The target was the ferritin-like protein of Lactobacillus iners.

Target sequence: MKYPKTKEILNEAVADLIKLHLVVHQHHWYMRGERFLKLHPYLDEVMDELSEQLDLAAERIVILDGNPCSSLKEVLEKSKIKESEGDYNLTINERFSIIVDDLRQLRDLYQKGIRISAEEGDDSTNDMLILFNTSVEKRIWMMSAELDQAPKNDD

Starting binder sequence: MTEPERELRRELAKVEAEMRELQRVKASGDASREEYDEAFDRVLRASRAYDRALRRVFEARRRRQ

Folding the sequences together gives this model.
Amino acid sequence: MKYPKTKEILNEAVADLIKLHLVVHQHHWYMRGERFLKLHPYLDEVMDELSEQLDLAAERIVILDGNPCSSLKEVLEKSKIKESEGDYNLTINERFSIIVDDLRQLRDLYQKGIRISAEEGDDSTNDMLILFNTSVEKRIWMMSAELDQAPKNDD
Amino acid sequence: MTEPERELRRELAKVEAEMRELQRVKASGDASREEYDEAFDRVLRASRAYDRALRRVFEARRRRQ
Repeated sequence: MKYPKTKEILNEAVADLIKLHLVVHQHHWYMRGERFLKLHPYLDEVMDELSEQLDLAAERIVILDGNPCSSLKEVLEKSKIKESEGDYNLTINERFSIIVDDLRQLRDLYQKGIRISAEEGDDSTNDMLILFNTSVEKRIWMMSAELDQAPKNDD
Repeated sequence: MTEPERELRRELAKVEAEMRELQRVKASGDASREEYDEAFDRVLRASRAYDRALRRVFEARRRRQ
């Protein structure tokens, strides 16, 4: 089996991406507030980014003769991202804070995957995860700035 | 570095510039709703252009796999 640790990290990423897409979608549905007209459609951009990364990660697993995580049972078993039932009482800032914290978990997983793929010599996955990490750090920065917070990408 | 990768770098620099302008507008305390909305829309357009450039990098790299 070629690149077994890299495939496992990719599958953790697939599970996190599936779960986080739903989490962001829930905040999109339940959002209310003064800045709704600008920030509600902004979450579509976040969801599109997560969807694209999901497809690329799953396809890489298939290219490596692996089995991408593809059922809710597998997602719930593999992803550590927390979820909750929808709540209309959360403010937009609280929703952005939740999403930023989840994106930091995804970033940390990508950074782990960068190290593991380098160790196993999977250059293609390493390159892909570097680009994913760059994109996620940009998103964390943008959403943190809306909260008047530093992105905290250098920790 | 490939041309898609150079394009991605240029698009990121544009996002950074628009983000700095949005933060300046927010920090002023005097910005109208309209001024904020325009700055936000510029950030959103730059972010979309970056995302398209990133997709082009992925497409170019995928065909080698």

All structures and binding effects described here were predicted by computation, and none was measured experimentally.

In the first round, modeling suggested that the binder retained its affinity upon the substitution R62P. Neither arginine nor proline at this position, late in the binder's second helix, made a lasting contact with the target. Hydrogen bonds to target Ser135 and Arg139 appeared elsewhere without evident benefit. The starting design remained the reference, the best design so far and the basis for the next round.

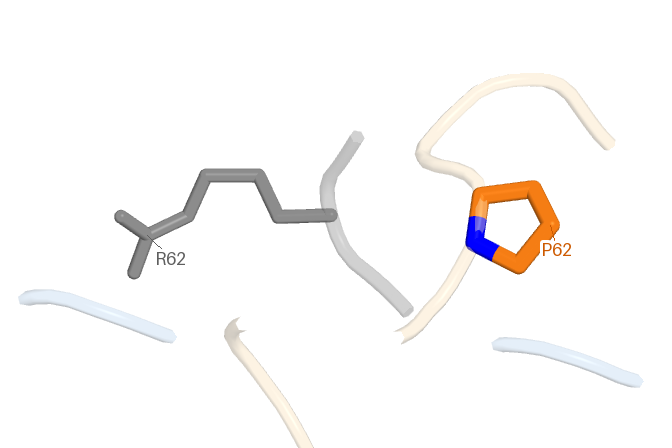
R62P, with the old binder overlaid on the new pose and no target residue near enough to draw; close-ups show old side chains in gray, new ones in orange and target residues in blue. Only one of the repeated predictions is pictured each time, with dashes for its possible hydrogen bonds; the text follows the consensus of the predictions, so the two can differ.

Relative to the reference, R61N seemed to leave predicted complex formation unaffected. Binder Arg61 had only grazed target Asp127, and the asparagine merely brushed target Leu131, so little was at stake. The substitution was not kept.

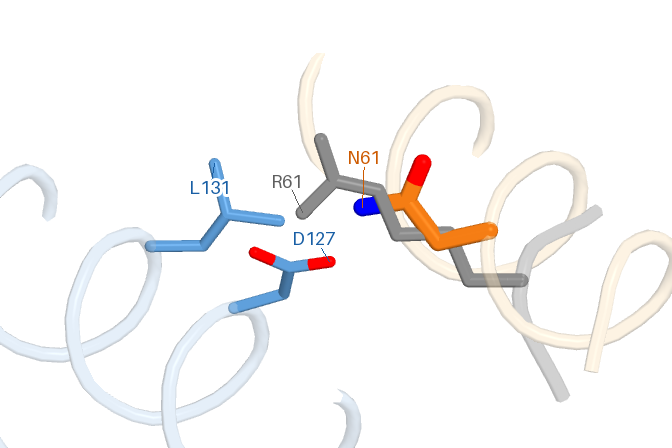
R61N beside target Asp127 and Leu131.

When E16M, D37G, L54P and F58M were modeled together, the complex was destabilized, and the set was discarded. Binder Glu16 had rested against target Trp141, binder Asp37 against target Lys38, and binder Leu54 and Phe58 against target Leu131. The variant could not be placed reliably. Proline and glycine may have weakened the second helix, although no single cause was isolated.

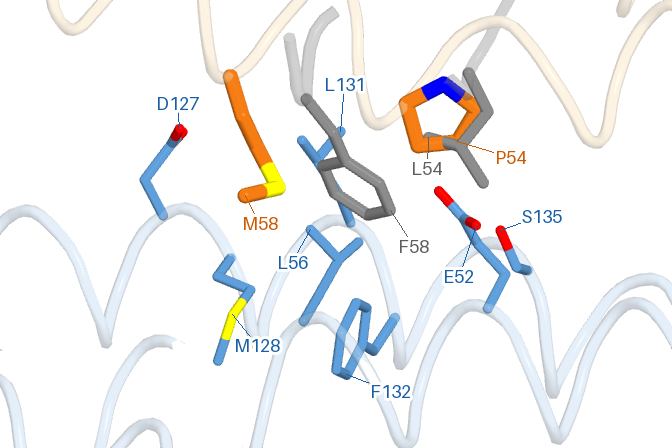
F58M and L54P amid target Leu56, Met128, Leu131, Phe132 and Ser135.

Next to the reference, the L44M variant was predicted to bind better. In the middle of the second helix, binder Leu44 had lain against target Glu45. Methionine kept that contact and also reached target Tyr42, probably because its longer, flexible side chain could settle against the aromatic ring. This variant became the reference.

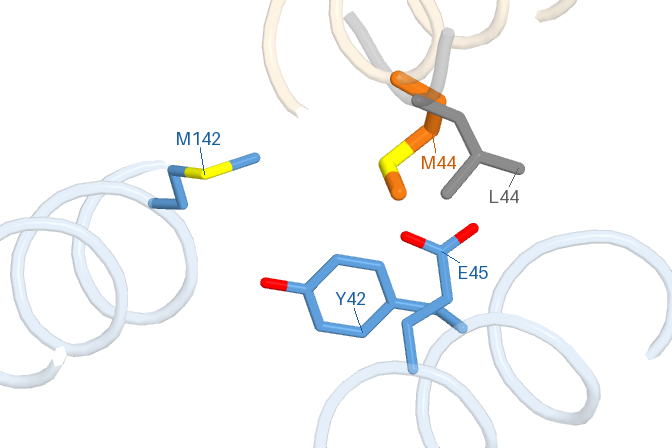
L44M with target Tyr42, Glu45 and Met142.

Predicted affinity was unaltered by Q65N, which was not adopted. At the binder's C-terminus, Gln65 had formed a hydrogen bond to target Ser124, whereas the shorter asparagine scarcely reached target Asp127. A bond from a presumably mobile chain end seemed to be worth little.

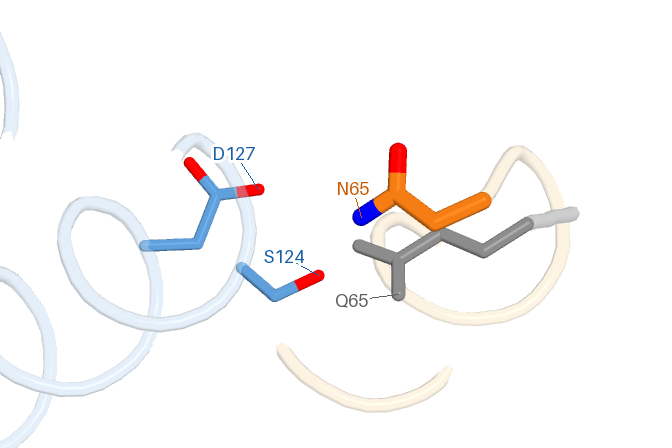
Q65N near target Ser124 and Asp127.

The binder with M19W and Y50N was predicted to underperform the reference by a wide margin and was rejected. Met19, in its first helix, had packed against target Trp141 and Met142, and Tyr50, in its second, against target Lys138. No dependable bound structure emerged. Tryptophan may have been too bulky, or asparagine too small and polar to replace a ring.

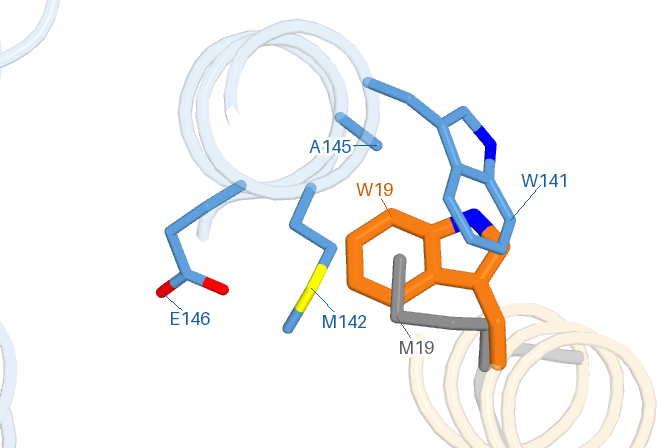
M19W facing target Trp141, Met142, Ala145 and Glu146.

Modeling suggested that, upon V15M and F40L, the binder lost affinity, so neither was kept. In the first helix, binder Met15 reached target Lys138 and Met142 as well as Trp141, which valine had touched. In the second, binder Leu40 held target Lys38 but gave up the phenylalanine's contacts with target Leu39 and Tyr42, and binder Met44 left target Glu45. These losses may have outweighed the added packing.

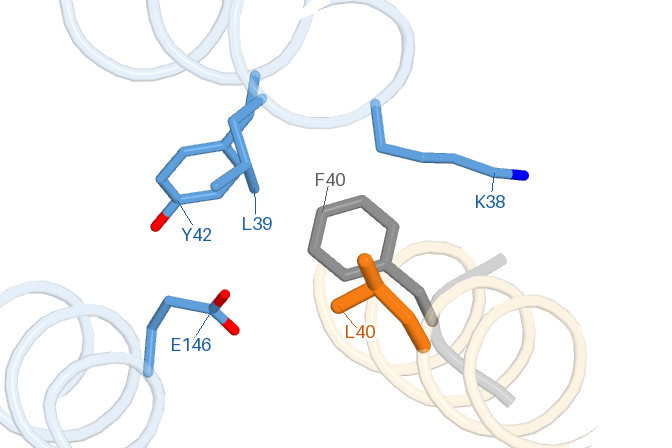
F40L with target Lys38, Leu39, Tyr42 and Glu146.

Relative to the reference, M19A with R48H seemed to strongly disfavor complex formation in the model, and the pair was dropped. Binder Met19 had covered target Trp141 and Met142, while Arg48 in the binder's second helix had formed a salt bridge with target Glu45. The variant had no convincing placement, and lost hydrophobic bulk, lost charge pairing or both could have been responsible.

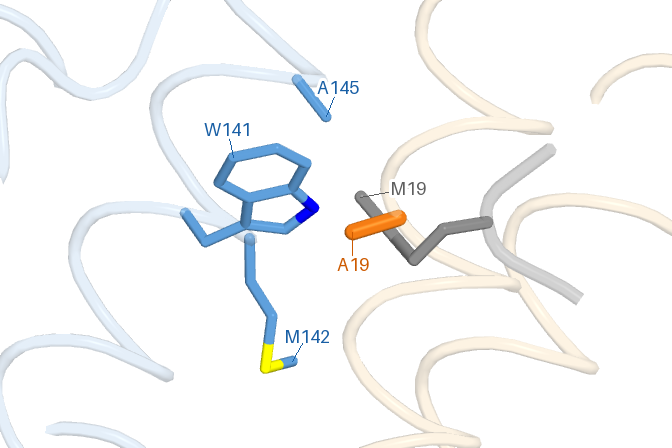
M19A opposite target Trp141, Met142 and Ala145.

When Y50F, D51N, L54I and R61K were modeled in the second helix, the complex was essentially unaffected. Binder Phe50 extended the tyrosine's packing from target Lys138 to Thr134 and Ser135. Binder Asn51 gave up a salt bridge to target Lys138 but replaced a like-charge approach to target Glu49 with a hydrogen bond. Binder Ile54 largely withdrew from target Leu131 and Ser135, while the previously marginal position 61 gained a salt bridge to target Asp127. Gains and losses may have canceled, and the reference stood.

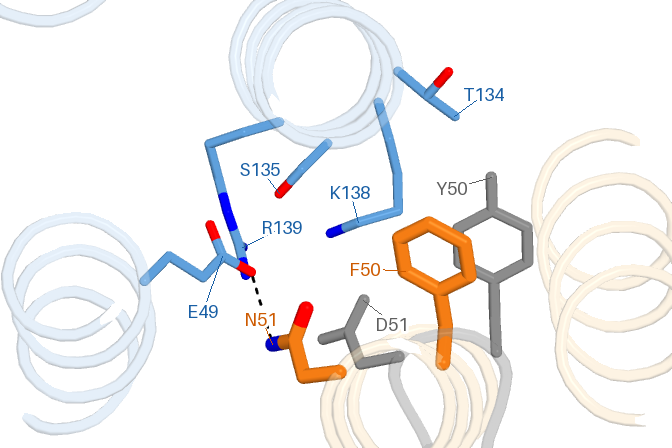
D51N and Y50F with target Glu49, Thr134, Ser135, Lys138 and Arg139.

Next to the reference, the R33I variant was predicted to bind worse and was set aside. Neither side chain, early in the second helix, steadily touched the target, so direct contacts did not explain the result. The effect may have been indirect: binder Lys26 lost its hydrogen bond to the backbone of target Glu146, and binder Asp51 approached the like-charged target Glu45.

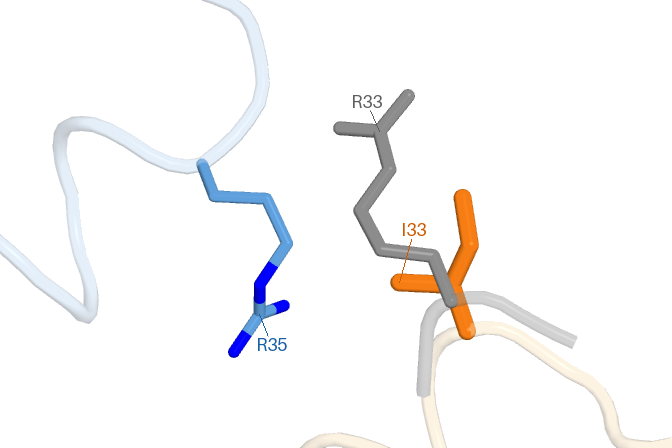
R33I near target Arg35.

Predicted affinity was improved by L54M, which was carried forward. Binder Leu54 had touched target Leu131 and Ser135, whereas methionine touched only the former. Binder Tyr50 gained a hydrogen bond to target Ser135, binder Val15 shifted from target Trp141 to Lys138, and binder Asp51 lost its salt bridge to that lysine. Methionine may have fitted the nonpolar surface more comfortably, but these mixed changes offered no clear explanation.

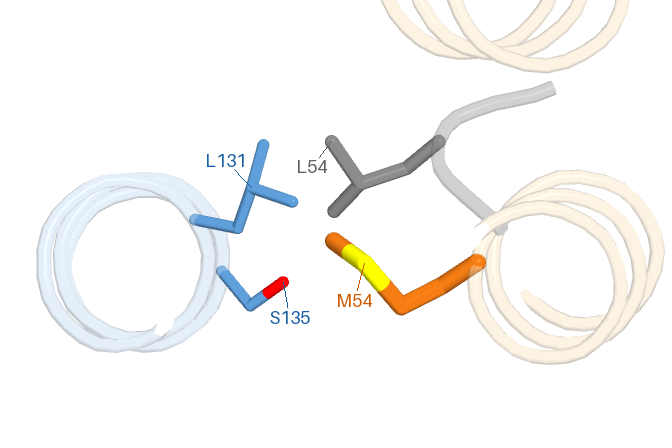
L54M against target Leu131 and Ser135.

The binder with Y50F alone matched the new reference in predicted affinity and did not replace it. Its ring still lay against target Ser135 and Lys138 without the hydrogen bond to the serine, and binder Asp51 regained its salt bridge to the lysine. The hydroxyl group therefore appeared dispensable.

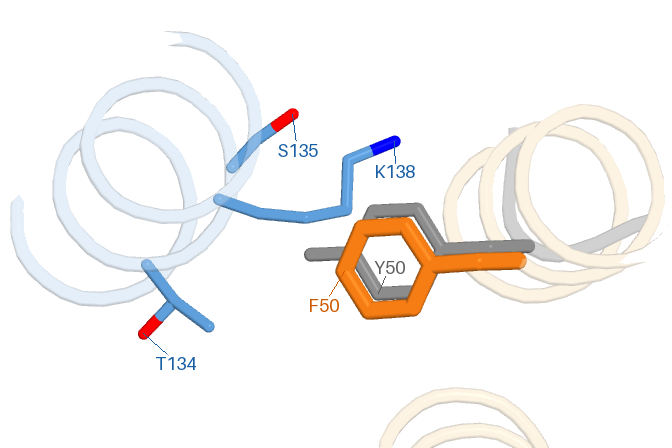
Y50F with target Thr134, Ser135 and Lys138.

Modeling suggested that, upon V15N, M19L, K26Q and Y50F, the binder gained affinity, and all four entered the reference. Binder Asn15 added a hydrogen bond to target Lys138, where valine had only packed, and binder Leu19 preserved the methionine's contacts with target Trp141 and Met142. Binder Gln26 bonded to the backbone of target Ala145, replacing the lysine's backbone bond to target Glu146 and salt bridge to target Asp148. Binder Phe50 again kept its packing without the hydrogen bond, while binder Arg20 and Gln23 newly engaged target Trp141. Since Y50F alone had been neutral, the gain probably involved the three first-helix substitutions, whose shares could not be separated.

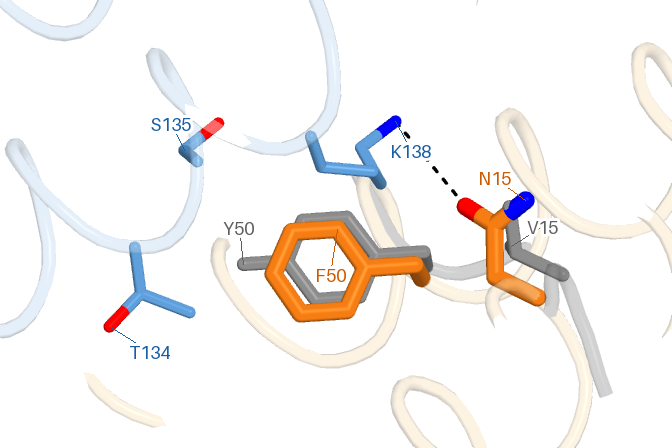
Y50F and V15N around target Thr134, Ser135 and Lys138.

Relative to the reference, F58L seemed to leave modeled complex formation unchanged, and it was not retained. Late in the second helix, leucine lost the phenylalanine's contact with target Met128 but still met target Leu56, Leu131 and Phe132. This hydrophobic patch apparently did not require an aromatic partner.

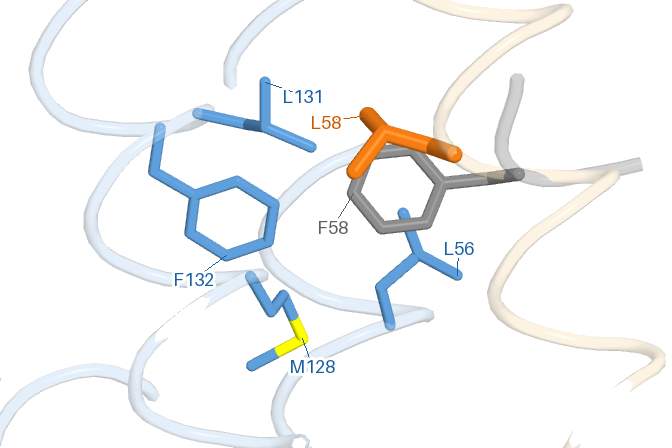
F58L among target Leu56, Met128, Leu131 and Phe132.

When Q26D was modeled, the complex was severely destabilized, so glutamine stayed. Near the end of the first helix, the hydrogen bond to the backbone of target Ala145 disappeared, and binder Asp26 lay against target Asp148. Binder Arg33 also lost a salt bridge to target Glu34. Charge repulsion and the carboxylate's inability to donate a hydrogen bond were the likely causes.

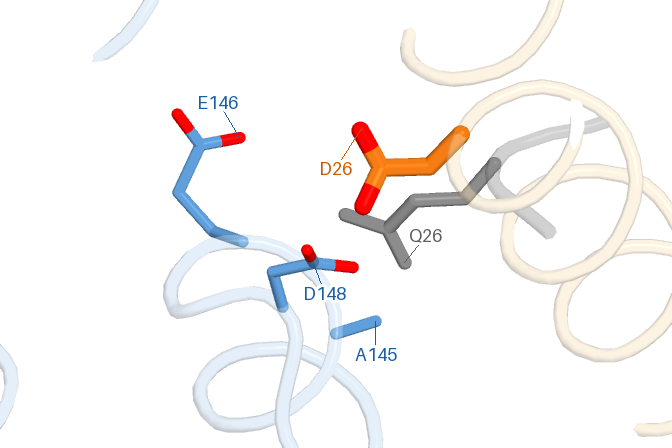
Q26D beside target Ala145, Glu146 and Asp148.

Next to the reference, the variant with Q26Y, D37Q, V43A and M44L was predicted to bind far worse and was discarded. Binder Gln26 had bonded to the target backbone, binder Asp37 had paired with target Arg35, and binder Val43 and Met44 had contacted target Met142 and Tyr42, respectively. Without a trustworthy bound structure the loss could not be apportioned, although M44L undid an earlier favorable substitution.

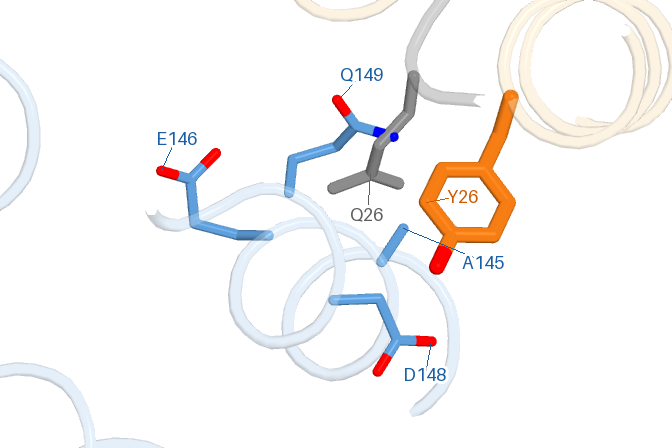
Q26Y with target Ala145, Glu146, Asp148 and Gln149.

Predicted affinity was compromised by F40Y with D41N, and the reference was kept. Binder Tyr40 retained the phenylalanine's contact with target Lys38 but not with target Leu39. Neutral Asn41 in the binder lost the aspartate's salt bridge to that lysine, which paired with binder Asp37 instead. Hydrogen bonds from binder Asn15 and Gln23 also vanished, and either substitution could have contributed.

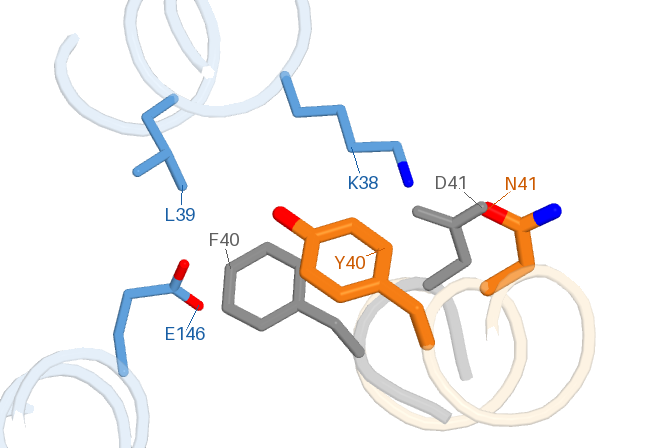
F40Y and D41N with target Lys38, Leu39 and Glu146.

The binder with Q23E and F40Y was predicted to outbind the reference and replaced it. In the first helix, binder Glu23 kept the glutamine's packing and hydrogen bond with target Trp141, perhaps as a stronger acceptor. Binder Tyr40 left target Lys38 and Leu39 to lie against target Glu146 and hydrogen-bond to the backbone of target Met142. Neither substitution was tested alone, but the contrast with the preceding round suggested that tyrosine's value depended on its context, possibly on keeping binder Asp41.

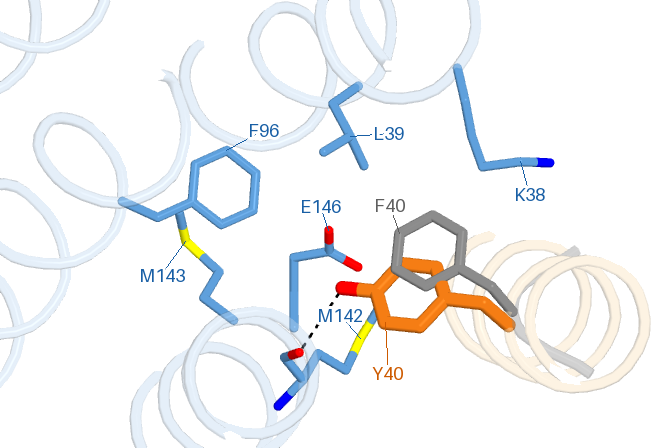
F40Y among target Lys38, Leu39, Phe96, Met142, Met143 and Glu146.

This design, carrying V15N, M19L, Q23E, K26Q, F40Y, L44M, Y50F and L54M, was the best overall. It was predicted to bind far better than the starting binder, through a confidently modeled interface.

Final binder sequence: MTEPERELRRELAKNEAELRELERVQASGDASREEYDEAYDRVMRASRAFDRAMRRVFEARRRRQ

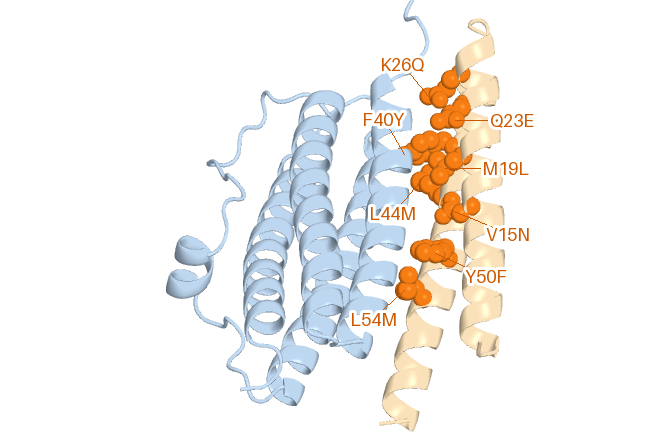
The whole final complex, with the target in pale blue, the binder in pale orange and side chains that differ from the start as orange spheres.

Overall, the predictions favored a binder that laid nonpolar side chains along the target's helices: leucine or methionine at position 19 against target Trp141 and Met142, an aromatic ring at 50 against target Ser135 and Lys138, and phenylalanine or leucine at 58 in the patch around target Phe132. The clearest preferences, each shown by a single substitution, were for methionine over leucine at 44, against target Tyr42, and at 54, against target Leu131.

Around this core, the favored design placed polar partners: binder Asn15 for target Lys138, binder Glu23 for target Trp141, and binder Gln26 and Tyr40 for the target backbone, all introduced only in combinations. It also kept salt bridges from binder Asp37, Asp41 and Arg48 to target Arg35, Lys38 and Glu45, respectively, whereas the substitutions tried at 61, 62 and 65 mattered little. The predictions argued against aspartate at 26, beside an acidic stretch of the target, and against isoleucine at 33. Less directly, they disfavored very small or very bulky residues at 19, loss of those salt-bridging charges, and proline or glycine within the contacting body of the second helix.